An arginine on a target loop stood out at this site, with binder side chains lying against it and a helical stretch of acidic, polar and hydrophobic residues nearby. The target was a CRM domain-containing protein from Pseudomonadota, and the binder was a 124-residue nanobody.

Target sequence: MPLSKKQIKFLRAKCHDLKAVIMLGQKGLTEEVLNELEIALTHHELVKIKLSVDDRDERKKMIVKICEKSQSKEVQSIGKTLSVYRVNPDKAIIEIPKG

Starting nanobody: QVKLEESGGGLVQAGGSLRLSCAASERPDGPYSMAWFRQAPGAEREFVAVIRWYAGLTYYADSVKGRFTISRDNAKVTVYLQMNNLKREDTAVYFCAVILVIKRFRDPDNAEYWGQGTQVTVSS

Modelled complex:
């Protein structure tokens, strides 16, 4: 289910106080990075990722890959910083607005 | 398609222990949990334990907390259930399941894949 415009706006406001939790280095989206991301999404639902990808087109491809592999939704992409959201249906942490 | 094969069931006396294994034929696509459910004769299939695969976080039904331990071997794509201090009410067919992390893991209707089950019988 895609996030509504209202939900994205709400989540973007929360991104201001986020610190980069995951660093995507030159090795890219490794199993170690995916494990870190899984832990972060499970505990926080909204996670900030620093992308060490200088090329804009390659960075966009990496964002798509991250969201697909982690089953998360893009919330915000500013420069080399990506914020993603994934609900934890067994213990919701962020109370997102209705549709 | 992911195939799940359970093993390790059998007959054990009350107070005894058993260790169940469930091997997946291939790594499931996307982030997942592996879980154990059980079904006694005439009852609904009920949640026992789960491990969120990549996070390593575990959760248990209240009836088994402190007695059962779920663990995994990432290289073998295999989940284990160590069952200690077994009671007669633990008698059931135990099923292994794969559940995507975006689904509630306590609901058996959310399982993507099921094993065929392994019988555990606890005698007095």
């Amino acid at each position: 289910m895609p996030l509504s415009k209202k939900q994205i706006k709400f989540l973007r406001a929360k991104c201001h106080d986020l610190k980069a939790v995951i660093m995507l280095g030159q090795k890219g989206l490794t199993e170690e990075v995916l494990n870190e991301l899984e832990i972060a999404l499970t505990h926080h639902e909204l996670v900030k990722i620093k992308l060490s990808v200088d090329d804009r087109d390659e960075r966009k491809k990496m964002i798509v890959k991250i969201c697909e592999k982690s089953q998360s939704k893009e919330v915000q992409s500013i420069g080399k910083t990506l914020s993603v959201y994934r609900v934890n249906p067994d213990k919701a942490i962020i109370e997102i607005p209705k549709g | 398609q992911v195939k799940l094969e359970e093993s390790g069931g059998g007959l054990v006396q009350a107070g005894g222990s058993l260790r169940l294994s469930c091997a997946a034929s291939e790594r499931p696509d996307g982030p997942y949990s592996m879980a154990w459910f059980r079904q006694a004769p005439g009852a609904e299939r009920e949640f026992v334990a789960v491990i969120r695969w990549y996070a390593g976080l575990t959760y248990y039904a209240d009836s088994v907390k402190g007695r059962f331990t779920i663990s995994r071997d990432n290289a073998k794509v295999t989940v284990y259930l160590q069952m200690n201090n077994l009671k007669r009410e633990d008698t059931a067919v135990y099923f292994c399941a794969v559940i995507l992390v975006i689904k509630r893991f306590r609901d058996p209707d959310n399982a993507e894949y099921w094993g065929q089950g392994t019988q555990v019988t606890v005698s007095s």

Every structure and outcome here came from computational prediction of the interface, not from measurement. Numbering is sequential along each chain rather than by an antibody scheme.

At the start, the binder's CDR3 lay against that arginine, target R86, and against P89 and D90. CDR2 covered the target's N35 to H43 stretch, while CDR1 met target S70 and Q71. Each trial was compared with the parent sequence, meaning the best design up to that point.

## Trial 1: D29S, P31A, I102T

According to the prediction, D29S, P31A and I102T together made the binder better at holding the target. A31 kept proline's contacts with target S70 and Q71 and added a backbone-to-backbone hydrogen bond with K69, plausibly because alanine has the amide hydrogen that proline lacks. T102 rested on target R86 as isoleucine had, and position 29 still had no steady partner. Binder Y54 and A55 also gained contacts with target L34 and N35, respectively. All three substitutions were carried forward, sharing the credit.

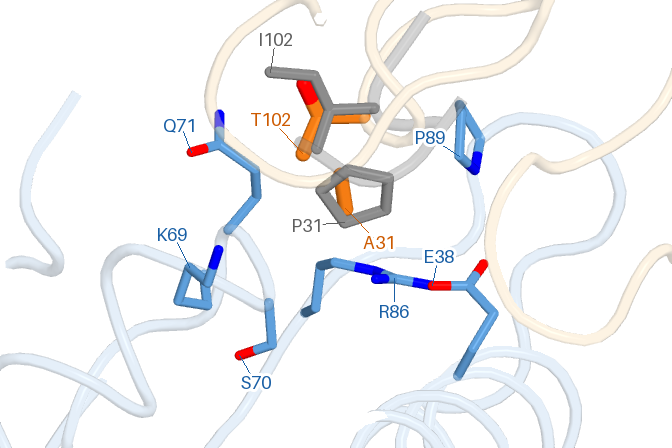
P31A and I102T, with old side chains in gray, new ones in orange, and target residues including K69, S70, Q71 and R86 in blue. The close-ups each come from a single predicted structure, whose polar contacts are dashed; the description keeps to bonds found in a majority of the models.

## Trial 2: S29D, T102A, R104G

With S29D, T102A and R104G, the complex was predicted to form far less readily. D29 gained a salt bridge to target K69 and A102 stayed against R86, but G104 lost arginine's packing and hydrogen bond with target P89. That loss may have outweighed the new bridge, although nothing isolated it.

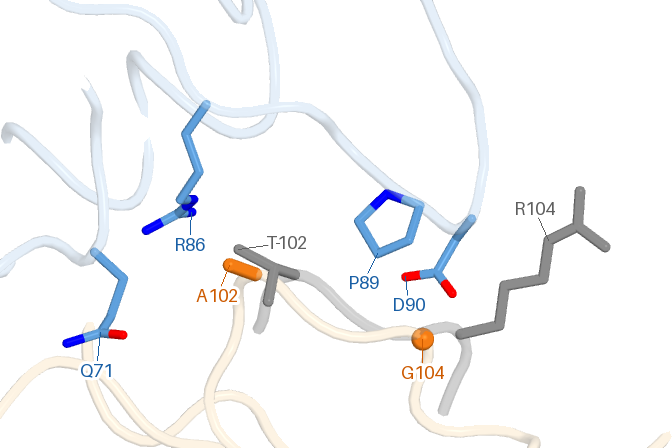
T102A and R104G beside target R86, P89 and D90.

## Trial 3: Y54M

The computed verdict on Y54M was an impaired binder. Methionine kept tyrosine's contacts with target L34 and E38 and added N35, but binder A31 lost its hydrogen bond to target K69. A rigid ring may seat the binder better than a flexible chain does.

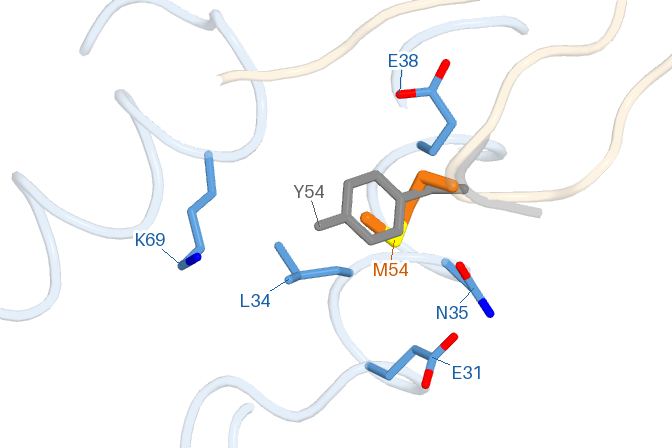
Y54M with target L34, N35, E38 and K69.

## Trial 4: V101Q, R106K

For V101Q with R106K, predicted affinity fell far below that of the parent sequence. Q101 kept valine's contact with target R86 and hydrogen-bonded to E38, while K106 gave up a marginal contact with target D90. Binder R52 and L57 both lost contacts with target T42, so the new bond may have come at the expense of CDR2's fit.

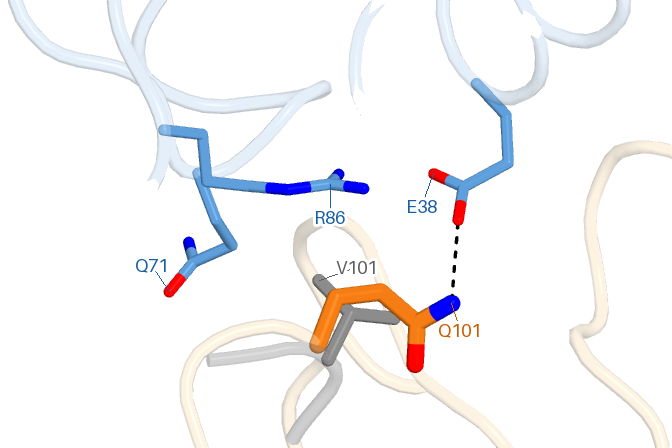
V101Q with target E38, Q71 and R86.

## Trial 5: A55L, K103D

The A55L and K103D variant was expected to bind far less tightly, and it could not be reliably placed on the target. A55 had nestled against target N35, E38 and I39, where leucine may not fit. K103 had only grazed target P89 and D90, but an aspartate there could repel D90. Either could have been responsible.

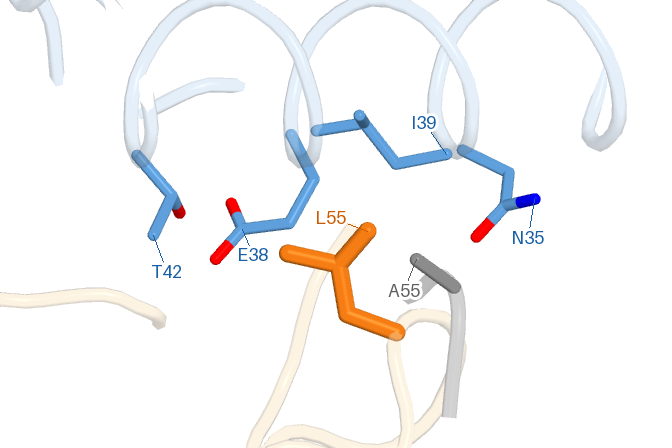
A55L with target N35, E38, I39 and T42.

## Trial 6: R104F

In the prediction, R104F made the binder far worse at holding the target, leaving no dependable binding arrangement. Arginine had rested on target P89 and hydrogen-bonded to its backbone. Phenylalanine's side chain cannot make that bond, and its rigid bulk may also have suited the loop poorly.

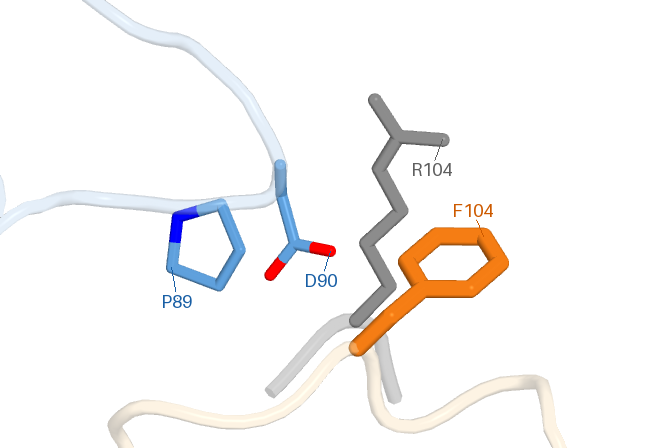
R104F with target P89 and D90.

## Trial 7: A31F, A55T, F105N

After A31F, A55T and F105N, the modelled complex formed far less readily. F31 reached target L34 and E38 but lost the backbone bond to K69, and T55 lost the one to target N35. N105 hydrogen-bonded to target D90, which also gained a salt bridge from binder R52, while binder Y54, L57 and N74 each lost a contact. The larger residues at 31 and 55 may have shifted the whole interface.

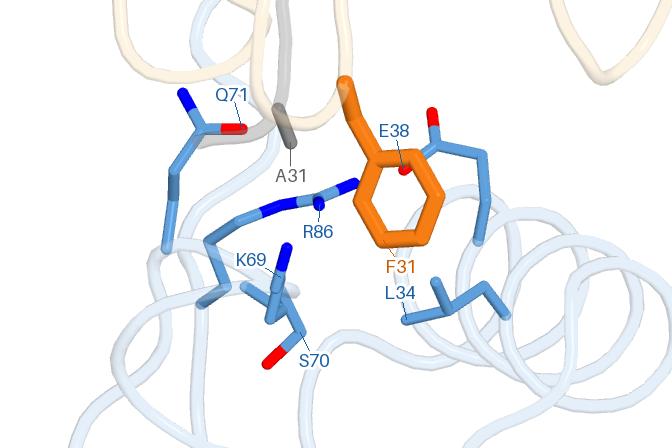
A31F with target L34, E38, K69, S70 and Q71.

## Trial 8: R106K

R106K came out as a roughly equivalent binder in the prediction, and it was not kept. Only arginine's glancing contact with target D90 disappeared. This pointed to V101Q as the likely source of the damage in trial 4.

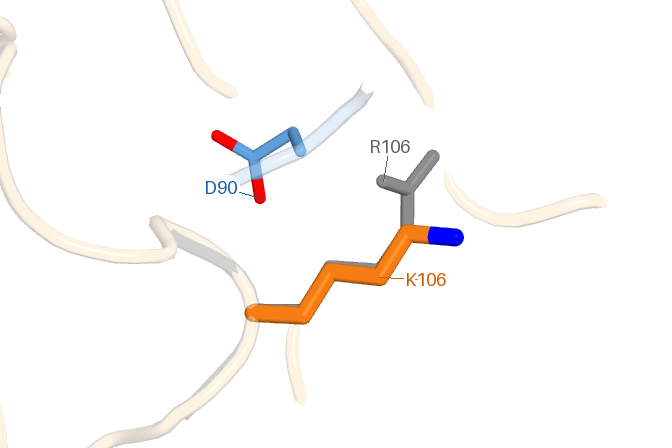
R106K with target D90.

## Trial 9: R52F, Y54F, A55G

With R52F, Y54F and A55G, computed affinity stayed about level, so the parent sequence stood. F52 lay against target E38, giving up arginine's salt bridge to it and hydrogen bond to T42, but also removing a positive charge near target R86. F54 still met target L34 and E38, and G55 kept the backbone bond to N35 without alanine's packing. Target E31 traded a hydrogen bond from binder N74 for a salt bridge from R27. Gains and losses may have cancelled.

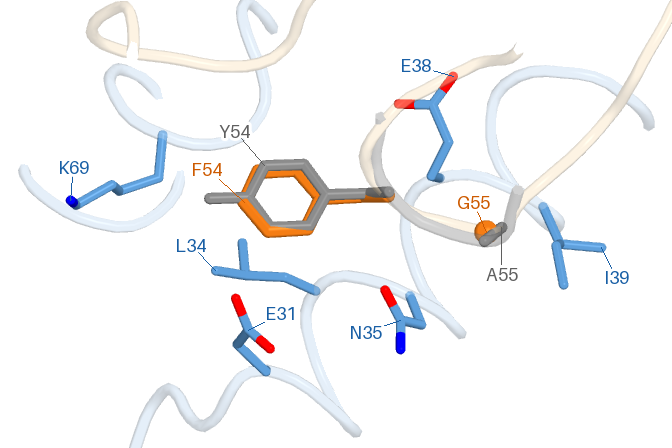
Y54F and A55G with target E31, L34, N35, E38 and I39.

## Trial 10: R104Y, F105L

The R104Y and F105L variant was predicted to bind much less tightly, with no trustworthy placement. The original pair had held target P89 and D90. Another aromatic ring at 104 echoed trial 6, though F105L could have contributed.

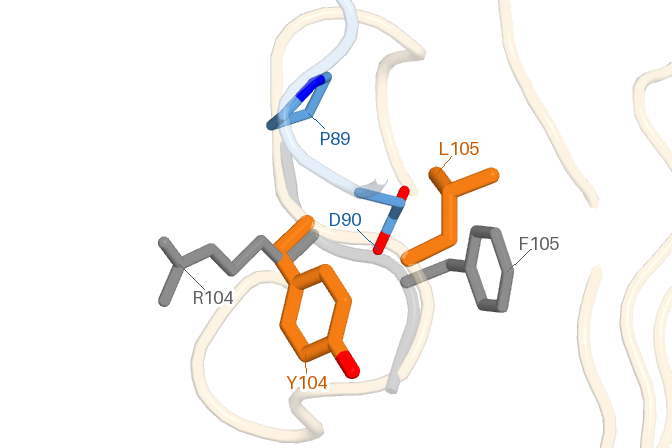
R104Y and F105L, laid onto the earlier design's pose, with target P89 and D90.

## Trial 11: A31P, L100P, V101L

As modelled, A31P, L100P and V101L made the binder far worse at holding the target, and its position became uncertain. Proline at 31 removed the amide hydrogen that probably bonded to target K69. L100 had only brushed target Q71, but proline there could have distorted CDR3, and leucine at 101 added bulk where valine had met target R86. These effects could not be separated.

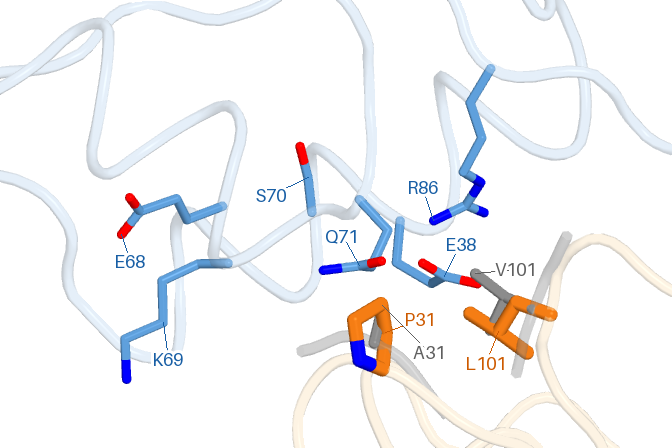
A31P and V101L with target K69, S70, Q71 and R86.

## Trial 12: Y54F, R104S

With Y54F and R104S, the complex was predicted to form more readily. F54 kept the contacts with target L34 and E38, suggesting that tyrosine's hydroxyl was dispensable. S104 hydrogen-bonded to target D90 in place of arginine's bond to P89, so a short polar side chain could apparently serve this loop too. Binder V101 also picked up target Q71. Both substitutions entered the parent sequence.

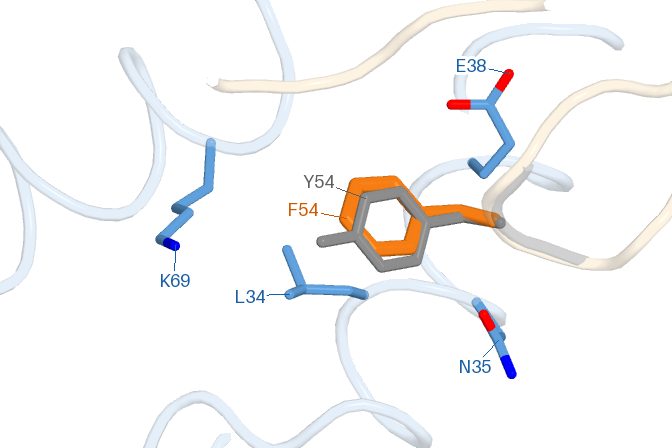
Y54F with target L34, N35 and E38.

## Trial 13: F54H

For F54H, the computed verdict was a severely impaired binder. Histidine stayed against target E38 and hydrogen-bonded to N35 but left L34, and binder A55 lost its hold on N35. Gains elsewhere, including a salt bridge from binder R106 to target D90, did not compensate. The surface around L34 seemed to prefer a larger, less polar ring.

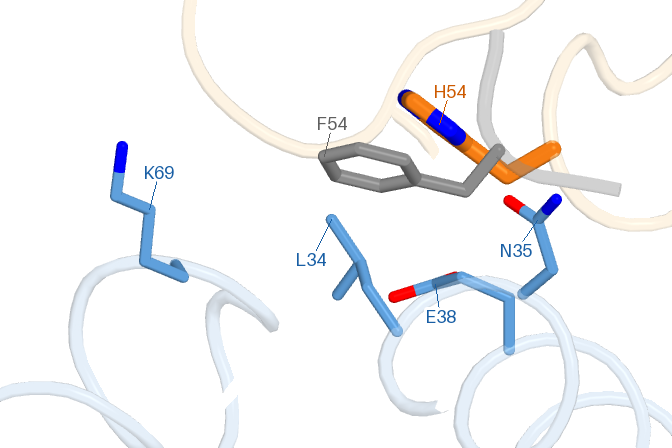
F54H with target L34, N35 and E38.

## Trial 14: G30R, T102N

Under G30R and T102N, predicted affinity declined. R30 lay against target E68 and Q71, which glycine had merely skimmed, but N102 kept only a faint touch on target R86, and binder A31 lost its packing with Q71. The loosened R86 contact may have cost more than CDR1 gained.

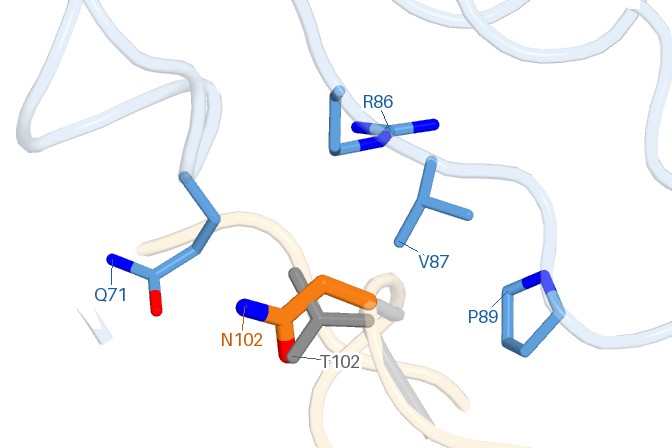
T102N with target R86, V87 and P89.

## Trial 15: L100G

Taken alone, L100G was expected to give tighter binding, and it joined the parent sequence. Leucine had scarcely reached target Q71, and glycine had no steady partner. Binder R52 gained packing with target E38 but lost its bond to T42, and binder A31 came away from Q71. These contacts did not explain the gain; a more relaxed CDR3 backbone was one possibility.

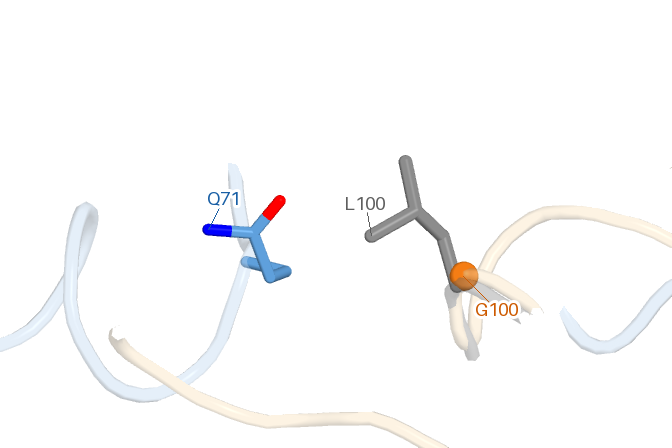
L100G with target Q71.

## Trial 16: L57I, S104F

According to the prediction, L57I and S104F made the binder far worse at holding the target, with no convincing bound arrangement. L57 had rested on target T42, and S104 had engaged target P89 and D90. Phenylalanine at 104 was the likelier culprit given trial 6, but L57I was never tested alone.

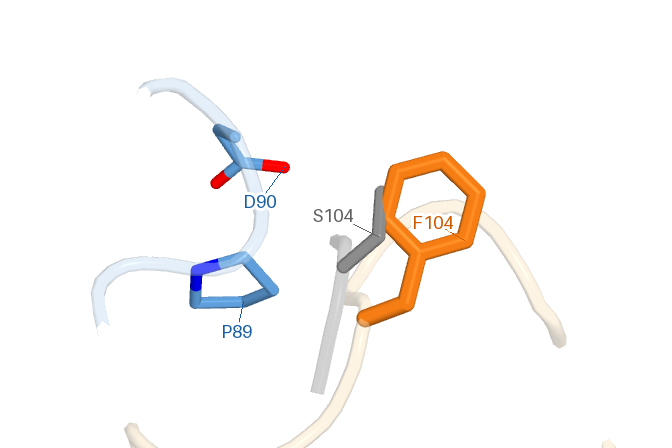
S104F with target P89 and D90.

## The resulting design

The best design came from trial 15 and carried D29S, P31A, Y54F, L100G, I102T and R104S. It was predicted to bind far better than the starting nanobody, with a confidently modelled interface.

Final sequence: QVKLEESGGGLVQAGGSLRLSCAASERPSGAYSMAWFRQAPGAEREFVAVIRWFAGLTYYADSVKGRFTISRDNAKVTVYLQMNNLKREDTAVYFCAVIGVTKSFRDPDNAEYWGQGTQVTVSS

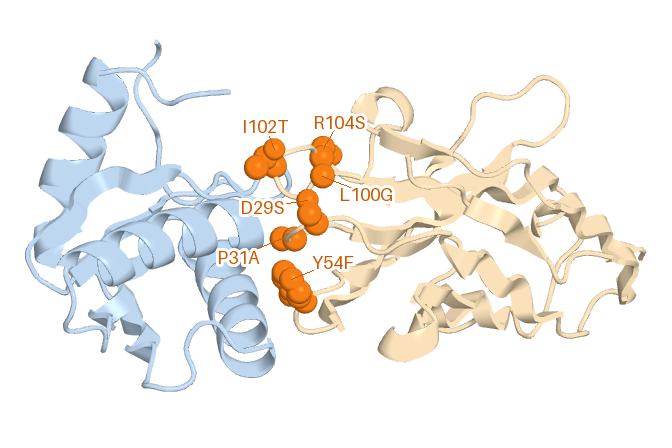
The whole final complex, with the target in pale blue, the binder in pale orange, and side chains that differ from the start as orange spheres.

On the target's helical face, the predictions favored a largely nonpolar aromatic ring at binder position 54, against L34 and E38, and a small residue at 55 whose backbone could bond to N35. Binder R52 paired with target E38, though it appeared replaceable in combination, and binder L57 covered T42. The better designs had alanine at 31, with a backbone bond to target K69.

In CDR3, they favored glycine at 100, the compact, branched V101 and T102 against target R86, and a hydrogen-bonding side chain at 104 for target P89 or D90, with binder F105 alongside. The clearest things to avoid were aromatic residues at 104 and methionine or histidine at 54, followed by glutamine at 101. Extra bulk at 31 or 55 looked unfavorable too, although it was tested only in combinations. New polar contacts generally did not pay when established packing and backbone bonds were lost along with them.